Tuning a minibinder against YtcD

The binder covers a mostly helical surface of YtcD, an HTH-type transcriptional regulator from Pseudonocardiaceae, where leucines, valines and alanines lie among charged side chains. Every structure and binding effect here is computed, and none is measured.

Target sequence: MTFLADCPTRTGLDLVSGTWTLVVMHALRDTAKRPRALREEIGGISAKSLNETLRRRERNRLVRHVKIAEAPPRVDYHLTELGRGLLLALDPLAAWVAEHESELPT

Starting binder, 74 residues: SAVSRLSPAQRERYRRIRRMADFFVRFGVLVLGGTPERVARAFTRWVRRQVRDLPPADQEVLLRLAEEELERAR

Modelled complex:
């Protein structure tokens, strides 16, 4: 039995996986947004890709939705305190990658 | 300032550009790979797509502001 074979189905790397995870979380850092506003701000993301990203991050408790009683009903997404903490924890990793990019294999 | 003279459509685009400049500076190399200079070029390409529907003079204004926002975010 190996360590990796016994890992939970969710790993730390899964929390940040996916093309759109970081830009979606960054877009939610200051204010809740409905999916249309997220697509407009990010640009180039399909509704399907955005919805999949939001669903996965909600399963990880990094984002959550609030239903707003309107006609028609709307849903806003929030970055949770856990999601905010993760975004901050990625700053030193992002800085390290940028600092050493010329030393890293492409 | 040049920002205060933007039309409503230009101002909306500027706000998107400002927020995305912050993303590219903080996370661009991690997410996209490559050098900071290649990330900056990717940001400029993204900006060009964001403003493509505007008159050429307006596009040039927003591209200049985008370069300034990228430098500010560093």
């Amino acid at each position: 039995m190996t360590f990796l074979a016994d890992c939970p189905t969710r790993t730390g790397l899964d929390l940040v996986s996916g093309t759109w995870t970081l830009v979606v979380m960054h877009a939610l850092r200051d204010t809740a947004k409905r999916p249309r506003a997220l697509r407009e701000e990010i640009g180039g993301i399909s509704a399907k890709s955005l919805n999949e990203t939001l669903r996965r991050r909600e399963r990880n408790r990094l984002v959550r939705h609030v239903k707003i009683a309107e006609a028609p009903p709307r849903v806003d997404y929030h970055l949770t305190e856990l999601g905010r903490g993760l975004l901050l924890a990625l700053d030193p990793l992002a800085a390290w990658v940028a600092e050493h990019e010329s030393e890293l294999p492409t | 300032s040049a920002v205060s003279r933007l039309s409503p459509a230009q101002r909306e685009r500027y706000r998107r550009i400002r927020r995305m400049a912050d993303f590219f500076v903080r996370f661009g190399v991690l997410v996209l790979g490559g050098t900071p200079e290649r990330v900056a070029r990717a940001f400029t390409r993204w900006v060009r797509r964001q403003v493509r529907d505007l008159p050429p003079a307006d596009q040039e204004v927003l591209l200049r502001l985008a370069e300034e926002e990228l430098e500010r975010a560093r």

Mutations always refer to the binder. Each trial is compared with the parent sequence, the best design up to that point.

Trial 1. Arg26 in the binder's first helix forms a salt bridge with target Asp91, and Pro36 in its second helix rests on target Glu101. With p.Arg26Tyr and p.Pro36Arg, the design is predicted to bind far more weakly. No reliable bound arrangement emerges. Losing the salt bridge may contribute, though either mutation could be responsible.

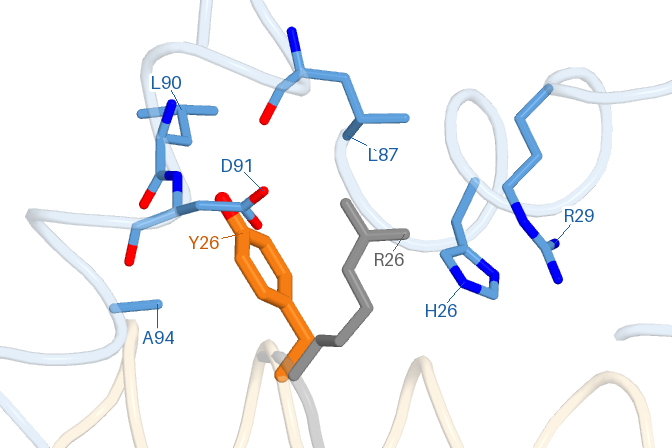
The p.Arg26Tyr variant overlaid on the parent's pose near target Arg29 and Asp91, with the old side chain gray, the new one orange and target residues blue. In every panel, a dashed line is a polar contact in that particular model; the discussion ignores those that don't recur across predictions.

Trial 2. The mutations p.Asp22Glu and p.Phe27Pro alter two first-helix residues. Binder Asp22 hydrogen-bonds to target His26 and pairs with target Arg29, while Phe27 sits against the target's Leu22, His26, Leu87, Leu90 and Ala94. Predicted affinity falls steeply, and the complex becomes uncertain. Proline is the likelier culprit, since it removes a large ring and disrupts helical hydrogen bonding.

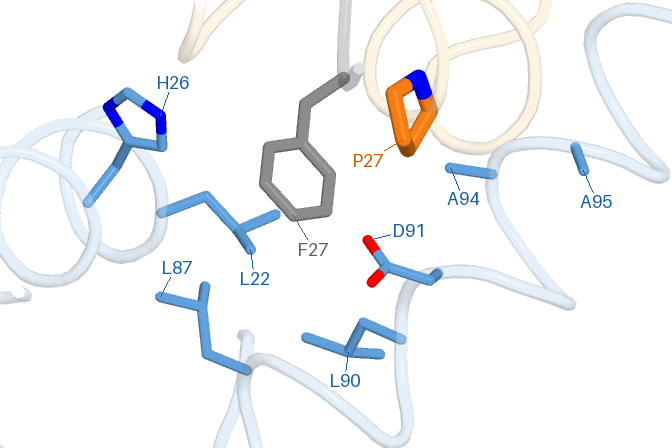
The p.Phe27Pro variant overlaid on the parent's pose near target Leu22, His26 and Leu87.

Trial 3. Here p.Arg16Tyr replaces a residue lying against target Glu40 and Glu41, and p.Phe27Ile replaces the same ring. The pair is predicted to weaken binding greatly. Without a dependable pose the cause is open: isoleucine may underfill the ring's site, and tyrosine gives up a positive charge beside two acids.

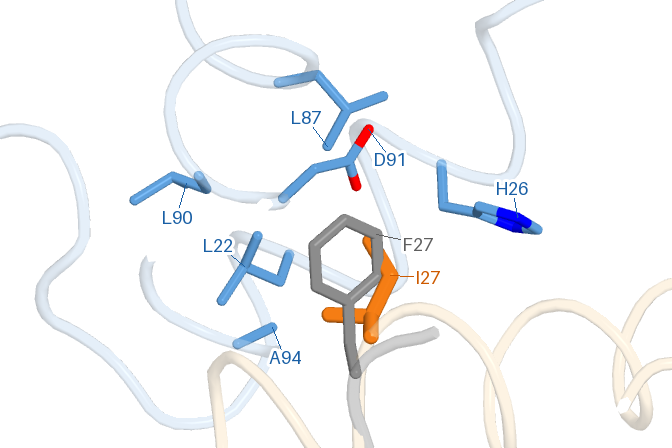
The p.Phe27Ile variant overlaid on the parent's pose near target Leu22, Leu87 and Ala94.

Trial 4. Binder Val29 touches target Val97 and Ala98, and Trp46 in the second helix hydrogen-bonds to the backbone of target Ile42. Combining p.Val29Ile with p.Trp46Tyr is predicted to strengthen binding, and this becomes the parent sequence. Ile29 keeps both contacts and also reaches target Glu101, while Tyr46 bonds to the backbone of target Glu41 instead. The extra packing, the shifted bond or both may account for the gain.

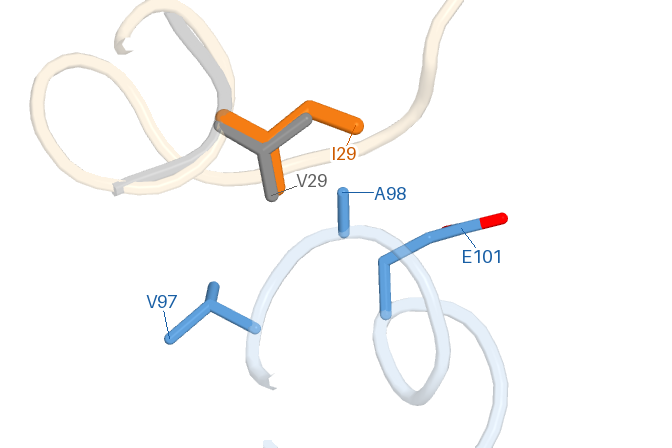
The p.Val29Ile site with target Val97, Ala98 and Glu101.

Trial 5. The mutations p.Tyr46Asp and p.Arg49Glu replace that backbone-bonding tyrosine and an arginine that grazes target Gly43. The variant is predicted to bind much worse, with no convincing placement on the target. Both new side chains are negative and may be repelled by target Glu40 and Glu41; aspartate also lacks the tyrosine's hydrogen-bond donor.

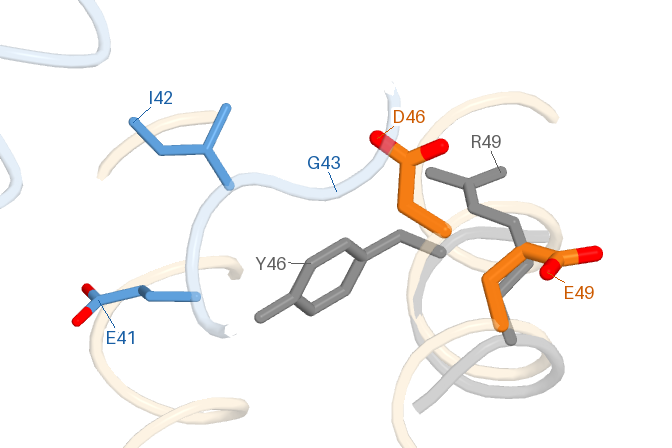
The p.Tyr46Asp and p.Arg49Glu sites with target Glu41, Ile42 and Gly43.

Trial 6. Next, p.Phe27Tyr adds a hydroxyl to the ring beside target Leu22 and Leu87, and p.Thr35Ser trims a loop residue that only brushes target Glu101. Predicted affinity rises, and both are carried forward. Tyr27 keeps most of the ring's packing and hydrogen-bonds to target Asp91 and the backbone of target Leu87, while Ser35 remains marginal. The new bonds are a plausible explanation, although the serine may share the credit.

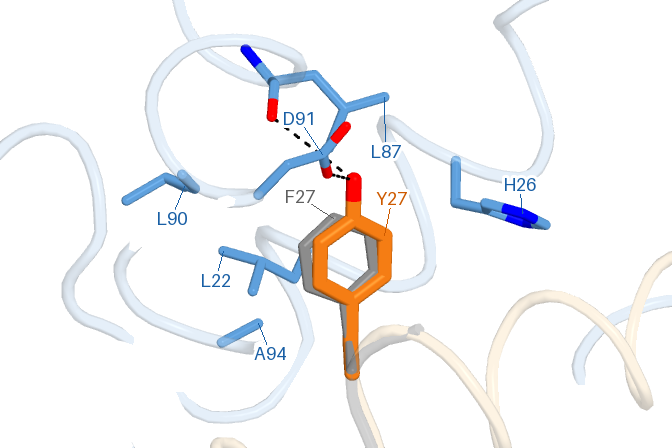
The p.Phe27Tyr site with target Leu22, Leu87 and Asp91.

Trial 7. Binder Arg26 pairs with target Asp91 while lying near target Arg29, and Tyr46 holds the backbone of target Glu41 and leans on Ile42. Introducing p.Arg26Asp and p.Tyr46Gln is expected to reduce affinity sharply. The binder has no well-defined pose. Aspartate may turn attraction to target Asp91 into repulsion, and glutamine cannot offer a ring's flat packing surface.

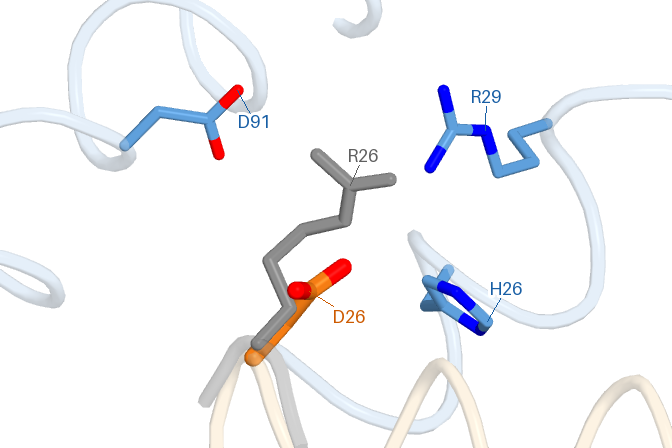
The p.Arg26Asp variant overlaid on the parent's pose near target His26, Arg29 and Asp91.

Trial 8. With p.Phe23His and p.Pro36Glu, the changes affect a first-helix ring covering target Leu22, Val23 and His26, and the proline on target Glu101. The design is predicted to bind far worse and cannot be placed reliably. Polar histidine probably suits the hydrophobic patch poorly, and the new glutamate could repel target Glu101.

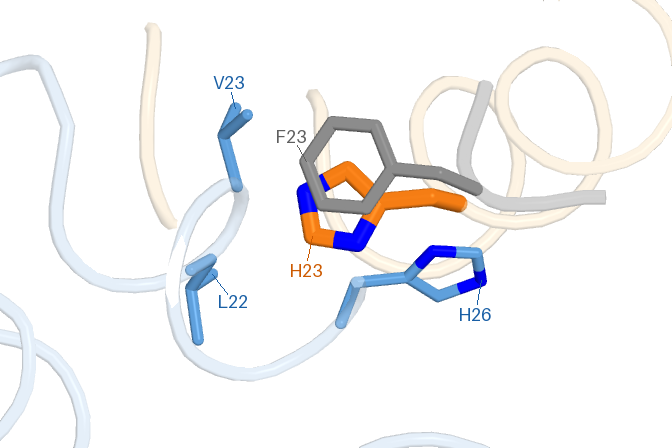
The p.Phe23His site with target Leu22, Val23 and His26.

Trial 9. The pair p.Tyr27His and p.Tyr46Phe alters the tyrosines that bond to target Asp91 and the Glu41 backbone, respectively. A large fall in predicted affinity follows, leaving the binding mode unresolved. Histidine has a shorter reach and phenylalanine has no hydroxyl, so both bonds may be lost.

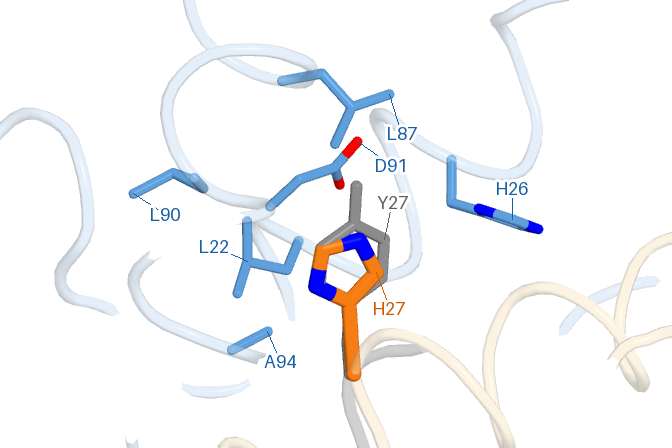
The p.Tyr27His site with target Leu22, Leu87 and Asp91.

Trial 10. The same tyrosines, which also lie against target Leu87 and Ile42 respectively, now undergo p.Tyr27Arg and p.Tyr46Leu. This version is predicted to bind much more weakly, again without a trustworthy complex. Arginine could in principle pair with target Asp91, but would put a charge among leucines. Leucine at binder position 46 has no side-chain donor for the target's backbone.

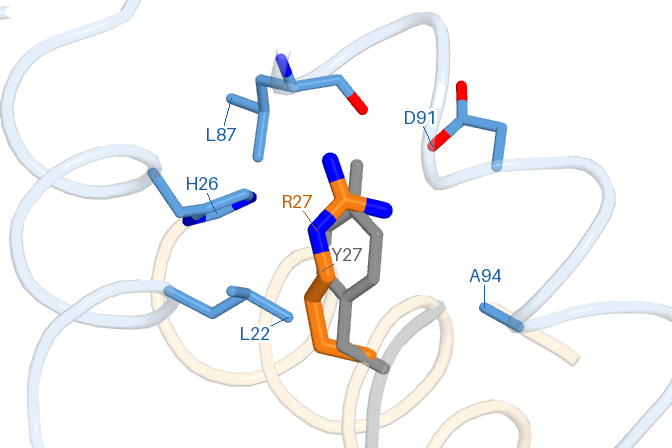
The p.Tyr27Arg variant overlaid on the parent's pose near target Leu22, Leu87 and Asp91.

Trial 11. Binder Arg13 has no lasting target contact, and Ser35 skims target Glu101. Together, p.Arg13Tyr and p.Ser35Thr are predicted to weaken binding. Tyr13 stays clear of the target, and Thr35 presses more closely on target Glu101. Elsewhere, the backbone of binder Arg19 gains a hydrogen bond to target His26, while Tyr27 loses its packing there. The binder may have shifted, but these contacts do not clearly explain the decline.

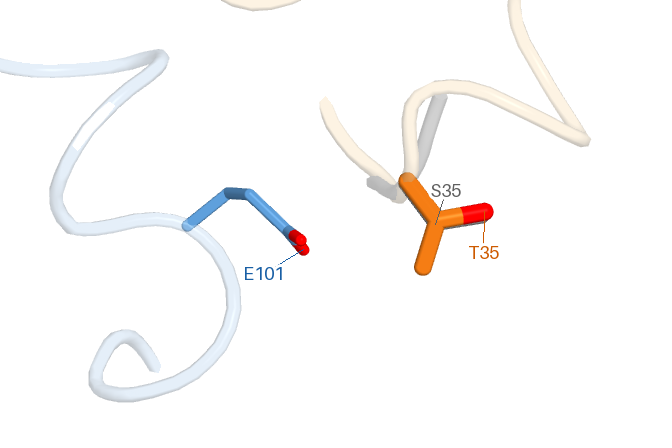
The p.Ser35Thr site with target Glu101.

Trial 12. The mutations p.Phe23Val and p.Ser35His replace the ring over target Leu22, Val23 and His26 and the loop serine near target Glu101. Predicted affinity falls a long way, and no credible pose remains. Valine is hydrophobic but small, so alongside trial 8 this suggests that binder position 23 needs both bulk and nonpolar character. Histidine in the loop could also be at fault.

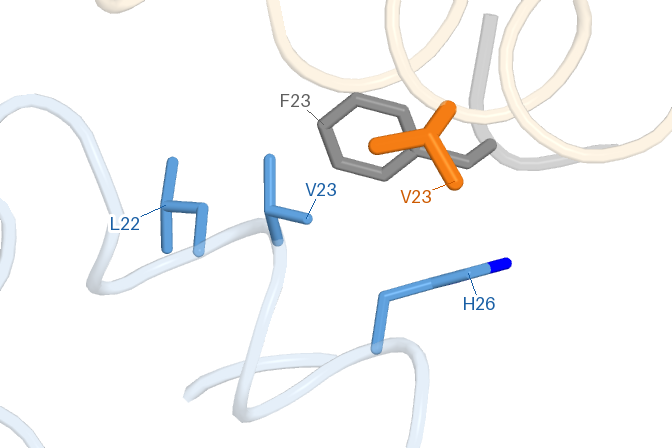
The p.Phe23Val site with target Leu22, Val23 and His26.

Trial 13. Here p.Arg19Ile replaces a first-helix residue that forms a salt bridge with target Glu41 near target Lys33, and p.Tyr27His again replaces the ring bonded to target Asp91. The design is predicted to bind far more weakly. Ile19 still touches target Glu41 and gains a backbone hydrogen bond to target His26, but the salt bridge is gone. His27 makes only glancing contacts and no hydrogen bonds, and binder Arg15 now approaches the like-charged target Lys33. Weakening two anchors at once probably explains the loss.

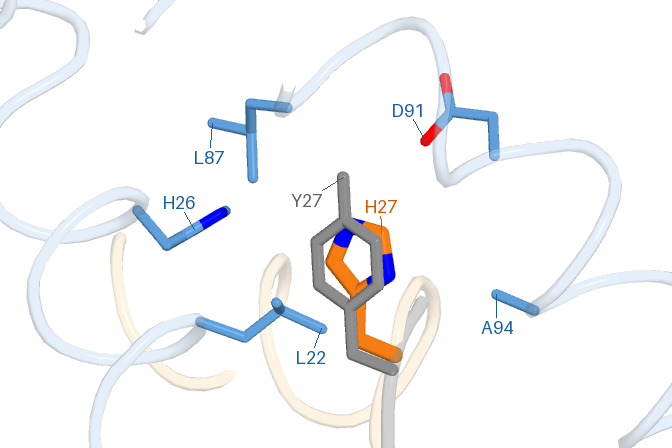
The p.Tyr27His site with target His26, Leu87 and Asp91.

Trial 14. Neither Arg15 nor Phe24, both in the binder's first helix, touches the target consistently in the parent sequence. With p.Arg15Glu and p.Phe24Tyr, the binder is predicted to bind more tightly, and both mutations are kept. The new residues make no steady contact either, so contacts do not explain the gain. Glutamate might ease repulsion from target Lys33 or stabilize this arginine-rich helix, but that is conjecture.

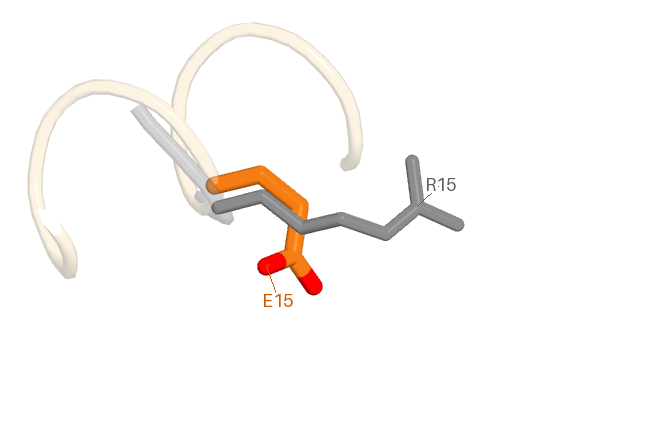
The p.Arg15Glu site, with no target residue close enough to be drawn.

Trial 15. The mutations p.Gln10Met and p.Glu12Arg alter two more first-helix residues without regular target contact. Predicted affinity is essentially unchanged, so the parent sequence stays. Both remain off the interface, which probably explains the tolerance. Salt bridges appear from binder Arg16 to target Glu40 and from binder Asp22 to target Arg29, without evident benefit.

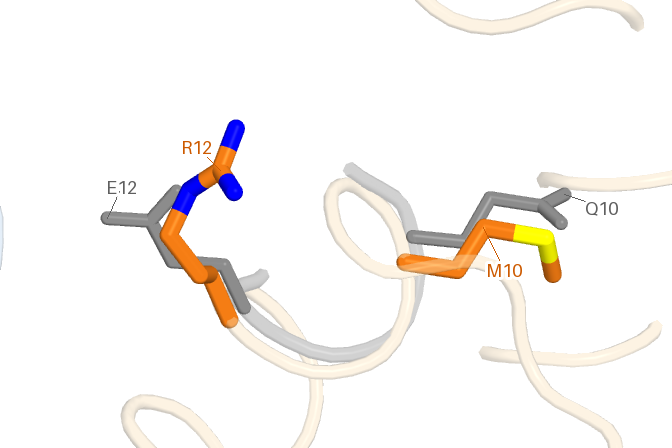
The p.Glu12Arg and p.Gln10Met sites, with no target residue close enough to be drawn.

Trial 16. Now p.Gln10Met, away from the target, accompanies p.Pro36Ser, at the residue resting on target Glu101. The variant is predicted to bind about as well as the parent sequence, which is retained. The Ser36 backbone hydrogen-bonds to target Glu101, and binder Arg16 again pairs with target Glu40. Serine supplies the backbone NH that proline lacks, perhaps offsetting the lost packing.

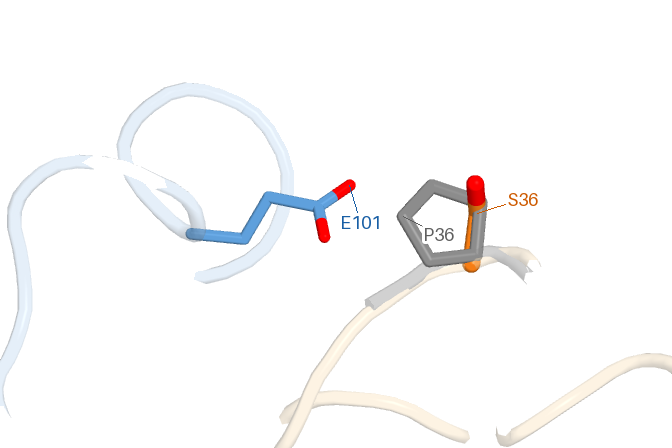
The p.Pro36Ser site with target Glu101.

The best design comes from trial 14 and is predicted to bind far better than the start, with a confidently modelled interface. It carries p.Arg15Glu, p.Phe24Tyr, p.Phe27Tyr, p.Val29Ile, p.Thr35Ser and p.Trp46Tyr.

Final binder: SAVSRLSPAQRERYERIRRMADFYVRYGILVLGGSPERVARAFTRYVRRQVRDLPPADQEVLLRLAEEELERAR

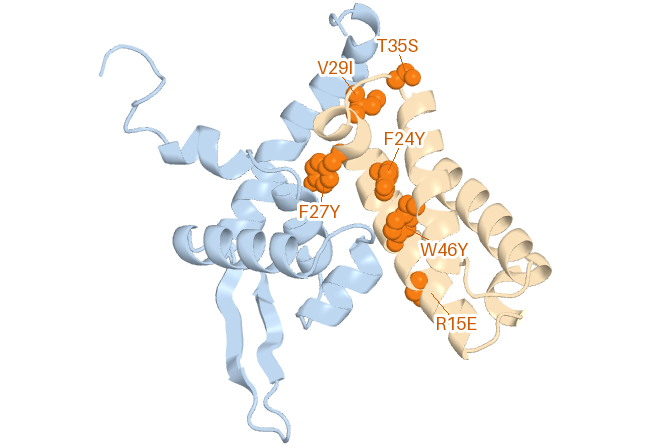
The final complex, with the target pale blue, the binder pale orange and side chains that differ from the start as orange spheres.

Because mutations came in pairs, the preferences at single positions are inferences. The predictions favor large rings at the center of the binder's first helix: Phe23 over target Leu22, Val23 and His26, and Tyr27 packing on target Leu87 and Ala94 while bonding to Asp91. Around them, binder Met20, Ile29, Leu30 and Val31 supply nonpolar packing, and Asp22 hydrogen-bonds to target His26. Beside target Glu40 and Glu41, the predictions favor the binder's Arg16 and Arg19, plus a ring with a hydrogen-bond donor at position 46. Binder Arg26 also seems worth keeping, although its salt bridge is absent from the final model. Binder positions 10 and 12 appear tolerant, and 36 accepts proline or serine. The predictions argue against shrinking or charging the rings at binder positions 23, 27 and 46, putting proline mid-helix, and placing acidic side chains against the target's Glu41, Asp91 or Glu101.